Researcher: How does a nanobody grip a surface where exposed aromatic rings and prolines lie among charged side chains and loop backbone? That is the problem at this site on a bacterial DUF4326 domain-containing protein.

The target is MPERVQLSRRRGYRKPEGAVVVARPSRWGNPFTVEEFGRHEAVRRYEQMIRWKLGDDPTLLDPLRGKDLACWCPFDGEPCHADVLLKLASEGETDD

The starting nanobody is EVQLVESGGGLVQAGGSLRLSCVASGIISSYDPMAWYRQPPGNERDWVATIVFYTTQYADSVKGRFTVSRDNAKNTLYLQMNSLEPEDTATYYCWDYDNEIWGQGTLVTVSS

Computed backbone of the complex, before any changes:
Amino acid sequence: MPERVQLSRRRGYRKPEGAVVVARPSRWGNPFTVEEFGRHEAVRRYEQMIRWKLGDDPTLLDPLRGKDLACWCPFDGEPCHADVLLKLASEGETDD
Amino acid sequence: EVQLVESGGGLVQAGGSLRLSCVASGIISSYDPMAWYRQPPGNERDWVATIVFYTTQYADSVKGRFTVSRDNAKNTLYLQMNSLEPEDTATYYCWDYDNEIWGQGTLVTVSS
Repeated sequence: MPERVQLSRRRGYRKPEGAVVVARPSRWGNPFTVEEFGRHEAVRRYEQMIRWKLGDDPTLLDPLRGKDLACWCPFDGEPCHADVLLKLASEGETDD
Repeated sequence: EVQLVESGGGLVQAGGSLRLSCVASGIISSYDPMAWYRQPPGNERDWVATIVFYTTQYADSVKGRFTVSRDNAKNTLYLQMNSLEPEDTATYYCWDYDNEIWGQGTLVTVSS
């Protein structure tokens, strides 16, 4: 099952092979900052944006299907845009 | 393929202003997120500003001084930089999320 993995700058860290980096600056990065909007609102806006783009291109998330997604977000119980991508990529079809 | 070309950089005195442009070679979607980054000499590329639809966001270091905007009819992203300081010296790059592409950069040098 694909999962979110945390990027690290620690000595000896290696990104898991095959994981896709979804942090900025990548096409998958969340353009809505936590600093401006807070954790929940930034992620909510990100999901709205991705769902809008899926309506335009249903194949948008195909490159992410079955892949672990790497980002900087801590595992602290708060939402992360990588979890949105995991959820939407795993559904197998676009939302209505 | 979309290409991005920045312009408007140069040498300016502290307290001065510059306006940077980033022109896309093809049509970009009005809801394509676009951003400005900068790379100070000898440092990593740092985020400066982002525009998504009508929403603009700025790094704390530039809030109140810089303004990002876009003209979709001209496929152009702008960065208005006011009250420039020597710490703003960097190569400025535009970034297009949907096309996942950088421009070549335009150098801004702010002298004291």

Modeller: Every structure and binding effect here is a computed prediction, and none is measured. Nanobody numbering simply runs along the chain, and substitutions are always in the nanobody.

Researcher: Take Trp95Leu. This CDR3 tryptophan rests against target Pro25 and Ser26.

Modeller: Predicted binding is reduced, and the variant cannot be placed reliably on the target. The large ring may be a support this design needs.

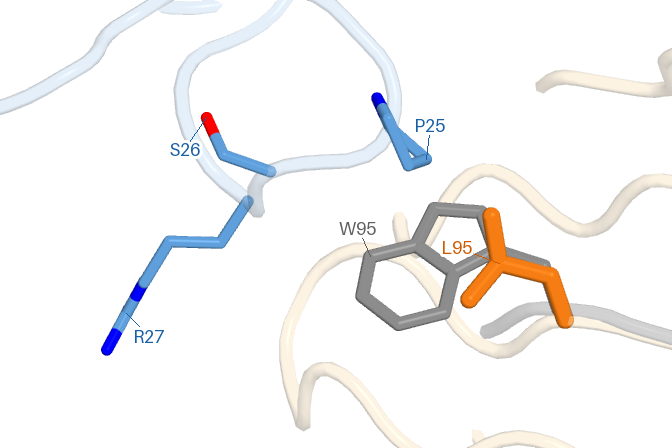
Trp95Leu near target Pro25, Ser26 and Arg27, with the old side chain gray, the new one orange and the target's residues blue. Only one of the repeated predictions is pictured each time, with dashes for its possible hydrogen bonds; the text counts only contacts that most of the models share.

Researcher: What about Thr55Ile in CDR2, where threonine lies against target Phe37?

Modeller: It is predicted to be neutral. Isoleucine meets target Phe32 instead, perhaps trading one aromatic neighbour for another. The starting design stays.

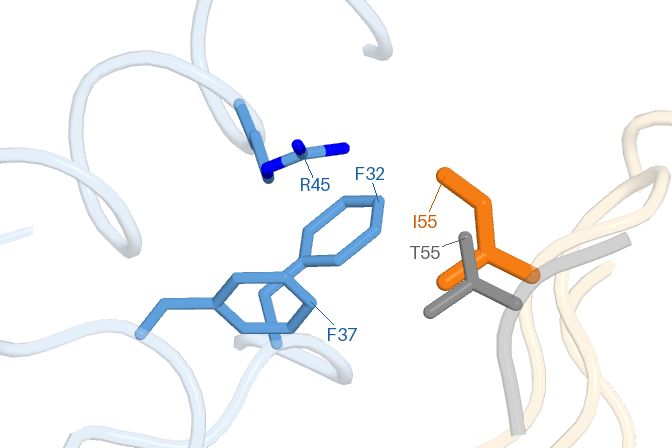
Thr55Ile beside target Phe32, Phe37 and Arg45.

Researcher: And Gln57Ile? This CDR2 glutamine hydrogen-bonds to target Thr33 and the backbone of Pro31 and Thr33, and touches Phe37.

Modeller: The variant is predicted to bind more tightly and becomes the running best. Isoleucine nestles against target Phe32, Glu36 and Phe37, while nanobody Val52 loses target Pro31. Covering the rings with hydrocarbon seems to outweigh the lost hydrogen bonds.

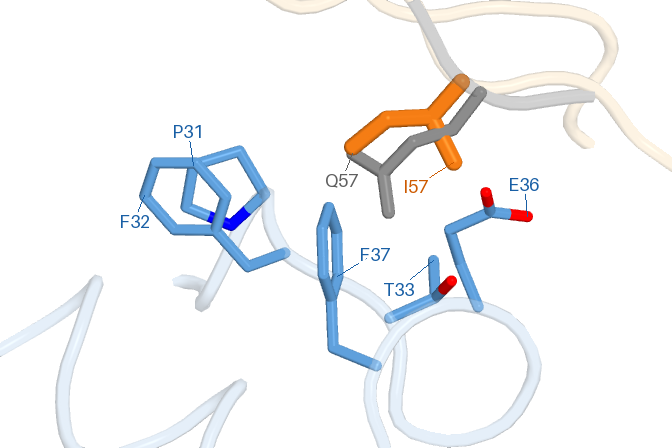
Gln57Ile among target Pro31, Phe32, Thr33, Glu36 and Phe37.

Researcher: With Ile57 in place, consider Pro33Ser. The CDR1 proline sits against target Pro31.

Modeller: It is predicted to be very harmful, with no dependable bound arrangement. Proline probably supplies both a nonpolar contact and a rigid loop.

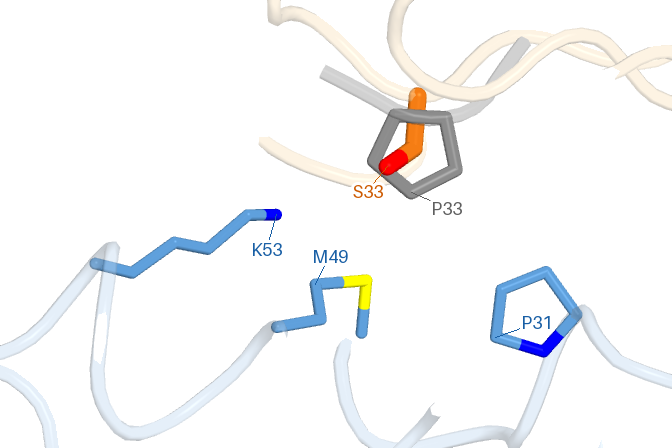
Pro33Ser near target Pro31, Met49 and Lys53.

Researcher: How does Thr55Ile fare now that the threonine only grazes target Phe37 and Arg45?

Modeller: Predicted binding is essentially unchanged, so threonine stays. Isoleucine brushes those residues and target Phe32, apparently burying little.

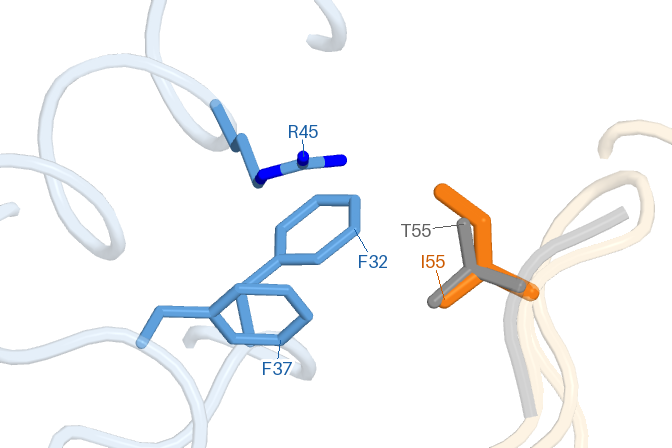
Thr55Ile with target Phe32, Phe37 and Arg45.

Researcher: What of Val52Met, where the CDR2 valine presses on target Phe32?

Modeller: Predicted binding is sharply reduced, and no convincing complex emerges. Methionine is also nonpolar, so its extra length or flexibility may be the trouble.

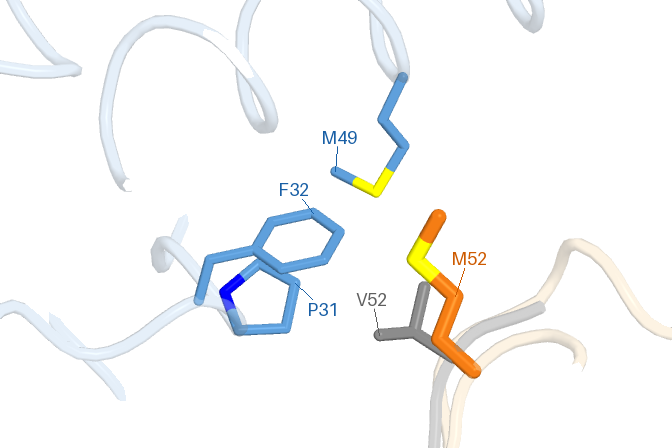
Val52Met near target Pro31, Phe32 and Met49.

Researcher: Take Asp32Leu in CDR1. The aspartate just skims target Lys53.

Modeller: It is predicted to be harmless, but is not kept. Leucine reaches target Trp52 and Lys53, while nanobody Tyr31 loses its backbone hydrogen bond to that lysine. The gain and loss may cancel.

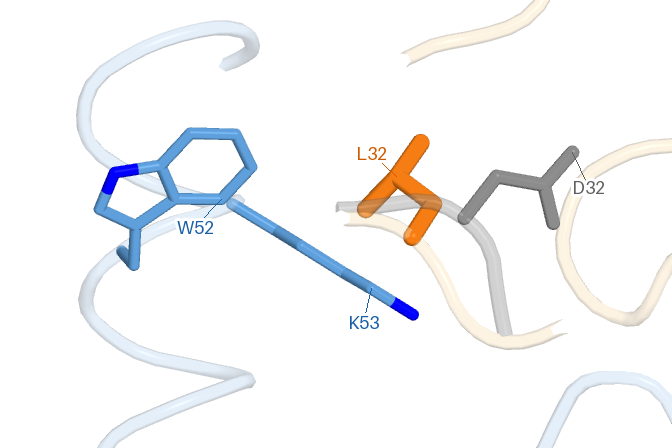
Asp32Leu beside target Trp52 and Lys53.

Researcher: Now combine Asp32Glu, Ile57Gln and Tyr97Ser. Asp32 skims target Lys53, and Ile57 meets target Phe32, Glu36 and Phe37. Tyr97, in CDR3, covers target Arg24, Arg27, Gly29 and Pro31.

Modeller: This variant is predicted to bind more weakly and is dropped. Gln57 regains its hydrogen bonds, but Glu32 has no lasting partner and Ser97 only brushes target Ser26 and Arg27. Nanobody Lys63 also loses its salt bridge to target Glu36. Undoing Ile57 plausibly contributes, though the others may too.

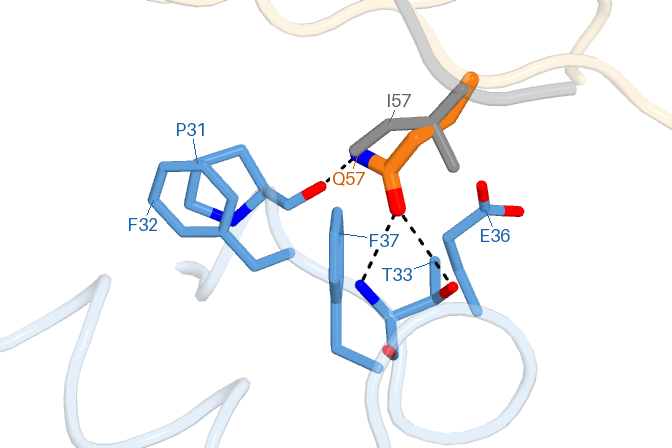
Ile57Gln among target Pro31, Phe32, Thr33, Glu36 and Phe37.

Researcher: What about Ile28Lys, Thr55Ile and Ile57Thr? Ile28, in CDR1, has no persistent contact, Thr55 grazes target Phe37 and Arg45, and Ile57 meets target Phe32, Glu36 and Phe37.

Modeller: Together they are predicted to be strongly deleterious, leaving the complex uncertain. Thr55Ile alone is predicted to be neutral, so suspicion falls on the added charge or the smaller, more polar residue at 57.

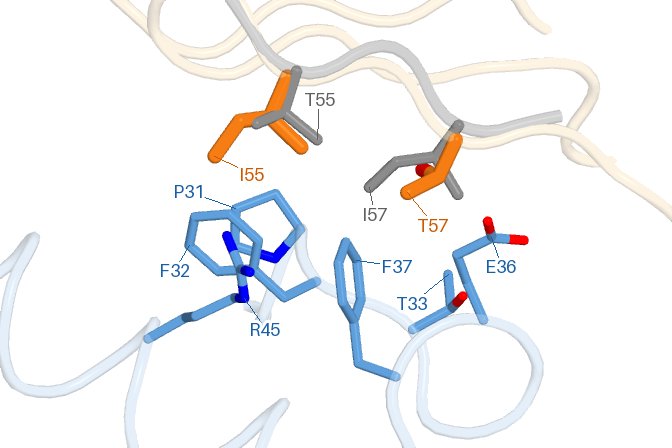
Ile57Thr and Thr55Ile near target Pro31, Phe32, Thr33, Glu36, Phe37 and Arg45.

Researcher: And Phe53Tyr? This CDR2 ring leans on target Trp52.

Modeller: Predicted binding is about the same, and phenylalanine stays. Tyrosine keeps no regular contact, suggesting that this ring pairing contributes little.

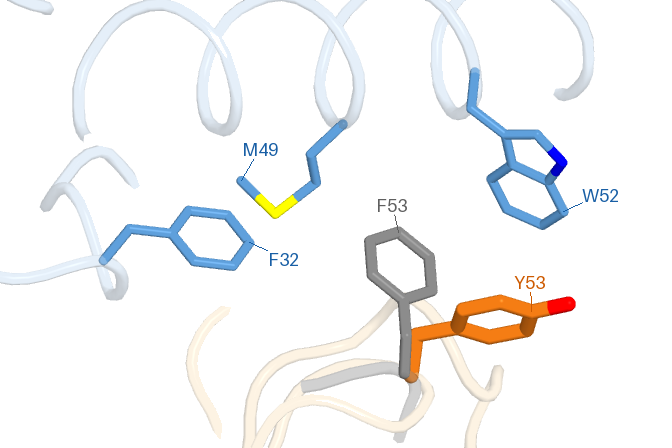
Phe53Tyr near target Phe32, Met49 and Trp52.

Researcher: Consider Tyr31Val, Asp32Glu and Pro33Gln, all in CDR1. Tyr31 touches target Trp52 and hydrogen-bonds through its backbone to target Lys53. Asp32 skims that lysine, and Pro33 meets target Pro31.

Modeller: The variant is predicted to bind far more weakly, with no trustworthy placement. Losing proline could suffice, as Pro33Ser suggests, but the effects cannot be separated.

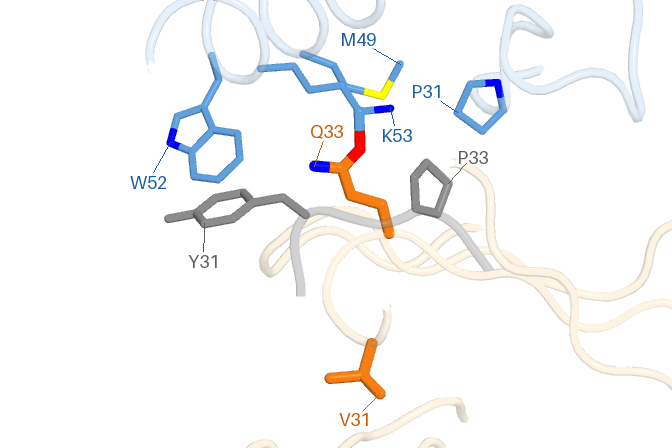
Pro33Gln and Tyr31Val near target Pro31, Met49, Trp52 and Lys53.

Researcher: How about Tyr31Ile, Thr50His and Tyr97Gln? Tyr31 engages target Trp52 and Lys53, and Thr50, in CDR2, grazes target Pro31. Tyr97 covers target Arg24, Arg27, Gly29 and Pro31.

Modeller: Predicted binding is improved, making this the running best. Ile31 fits against target Met49, Trp52 and Lys53, keeping the backbone hydrogen bond. His50 settles onto target Pro31, and Gln97 hydrogen-bonds to the backbone of target Arg27 and Gly29. Nanobody Trp47 gains target Arg24, although Ile57 loses target Phe32 and Glu36. Hydrocarbon probably suits the helix and an amide the loop, but no single substitution can take the credit.

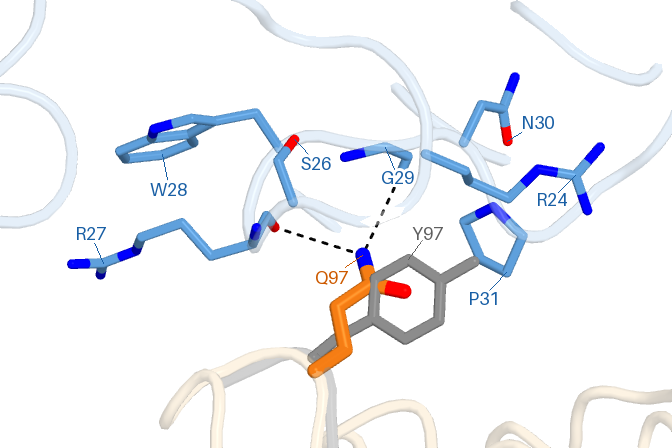
Tyr97Gln beside target Arg24, Ser26, Arg27, Trp28, Gly29, Asn30 and Pro31.

Researcher: From there, take Ile31Tyr, Asp32His and Gln97Tyr. Ile31 contacts target Met49, Trp52 and Lys53, Asp32 skims that lysine, and Gln97 bonds to the backbone of target Arg27 and Gly29.

Modeller: Predicted binding is greatly reduced, so none is kept. Tyr31 retains only target Trp52, His32 has no stable partner, and Tyr97 touches the loop without those hydrogen bonds. His50 is still present, so it seems insufficient by itself, though His32 clouds that comparison.

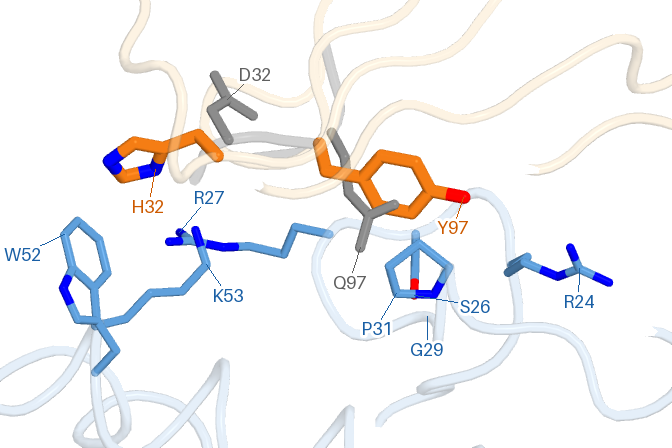
Gln97Tyr and Asp32His with target Arg24, Ser26, Arg27, Gly29, Pro31, Trp52 and Lys53.

Researcher: What does Thr55Val do, with threonine now against target Phe32?

Modeller: It is predicted to be neutral and is set aside. The similarly shaped valine keeps that contact, so the hydroxyl appears dispensable.

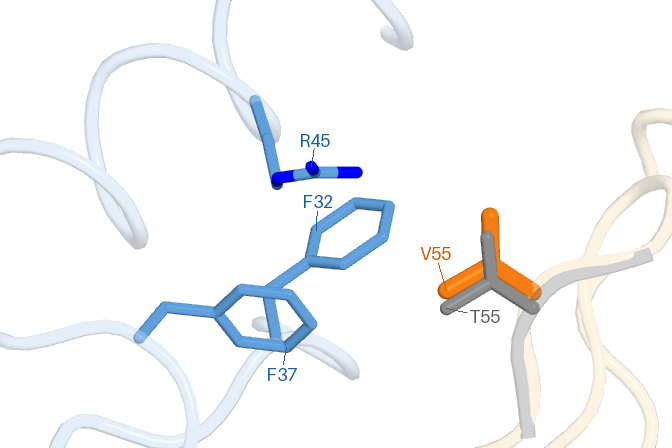
Thr55Val near target Phe32, Phe37 and Arg45.

Researcher: Consider Ile31Asp, Thr55Gln and Gln97Val. Ile31 contacts target Met49, Trp52 and Lys53, Thr55 touches target Phe32, and Gln97 bonds to the target's loop backbone.

Modeller: The set is predicted to be highly deleterious. Gln55 gains a hydrogen bond to target Arg45, but Asp31 keeps only target Trp52, and Val97 touches target Arg27 without hydrogen bonding. Nanobody Pro33 also leaves target Pro31. Charge on a nonpolar patch and loss of the amide at 97 are both plausible causes.

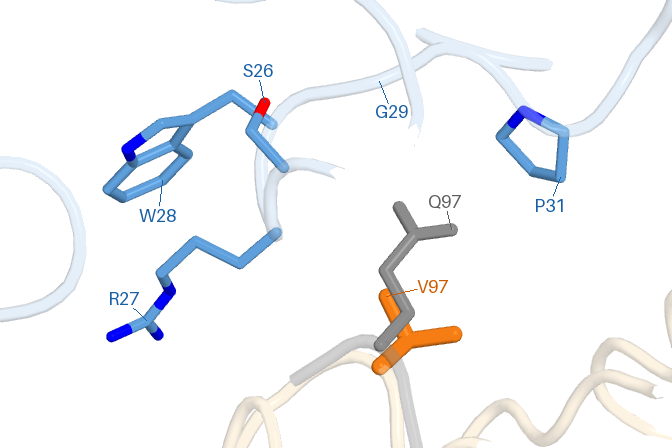
Gln97Val beside target Ser26, Arg27, Trp28, Gly29 and Pro31.

Researcher: And Trp95Leu on the running best? Tryptophan still rests against target Pro25 and Ser26.

Modeller: Here it is predicted to be beneficial, and it is kept. Leucine only grazes target Pro25, while nanobody Ile57 regains target Phe32. The contacts do not really explain the reversal; perhaps the intervening substitutions let the nanobody sit better without the bulky ring.

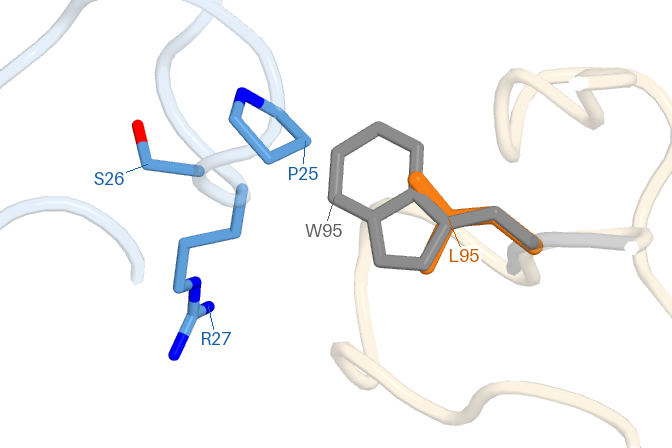
Trp95Leu near target Pro25, Ser26 and Arg27.

Researcher: Which design is best overall?

Modeller: That one, carrying Tyr31Ile, Thr50His, Gln57Ile, Trp95Leu and Tyr97Gln. It is predicted to bind much more tightly than the start, with moderate confidence in the modelled interface.

Its sequence is EVQLVESGGGLVQAGGSLRLSCVASGIISSIDPMAWYRQPPGNERDWVAHIVFYTTIYADSVKGRFTVSRDNAKNTLYLQMNSLEPEDTATYYCLDQDNEIWGQGTLVTVSS

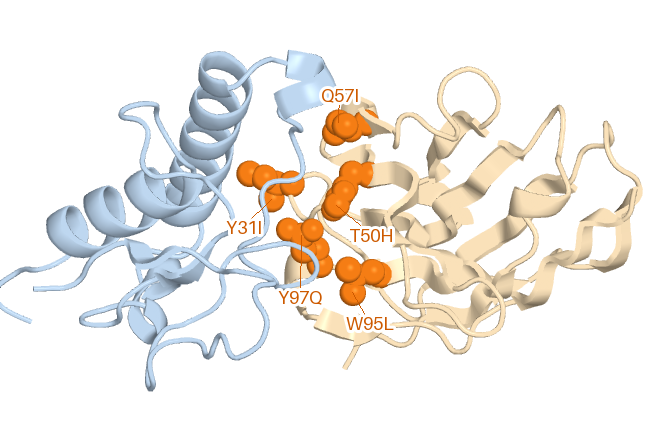
The whole final complex, with the target pale blue, the nanobody pale orange and side chains that differ from the start as orange spheres.

Researcher: So what does this target want from a binder?

Modeller: The predictions favor compact nonpolar side chains over its rings: Ile57 by target Phe32 and Phe37, Val52 by target Phe32, and Pro33 by target Pro31. As a group, they also favor Ile31 against target Met49, Trp52 and Lys53, His50 against target Arg24 and Pro31, and Gln97 bonding to the loop backbone at target Gly29. The final model retains salt bridges from nanobody Asp98 to target Lys53 and nanobody Lys63 to target Glu36, though neither nanobody residue is varied.

Nanobody positions 32, 53 and 55 tolerate the single substitutions tried, without predicted gain. The predictions argue against replacing Pro33, putting methionine at 52 or making 57 polar and, less directly, against aspartate at 31 or removing the amide at 97. They favor leucine at 95 only with the other retained substitutions present, so its effect needs judging afresh whenever the interface changes.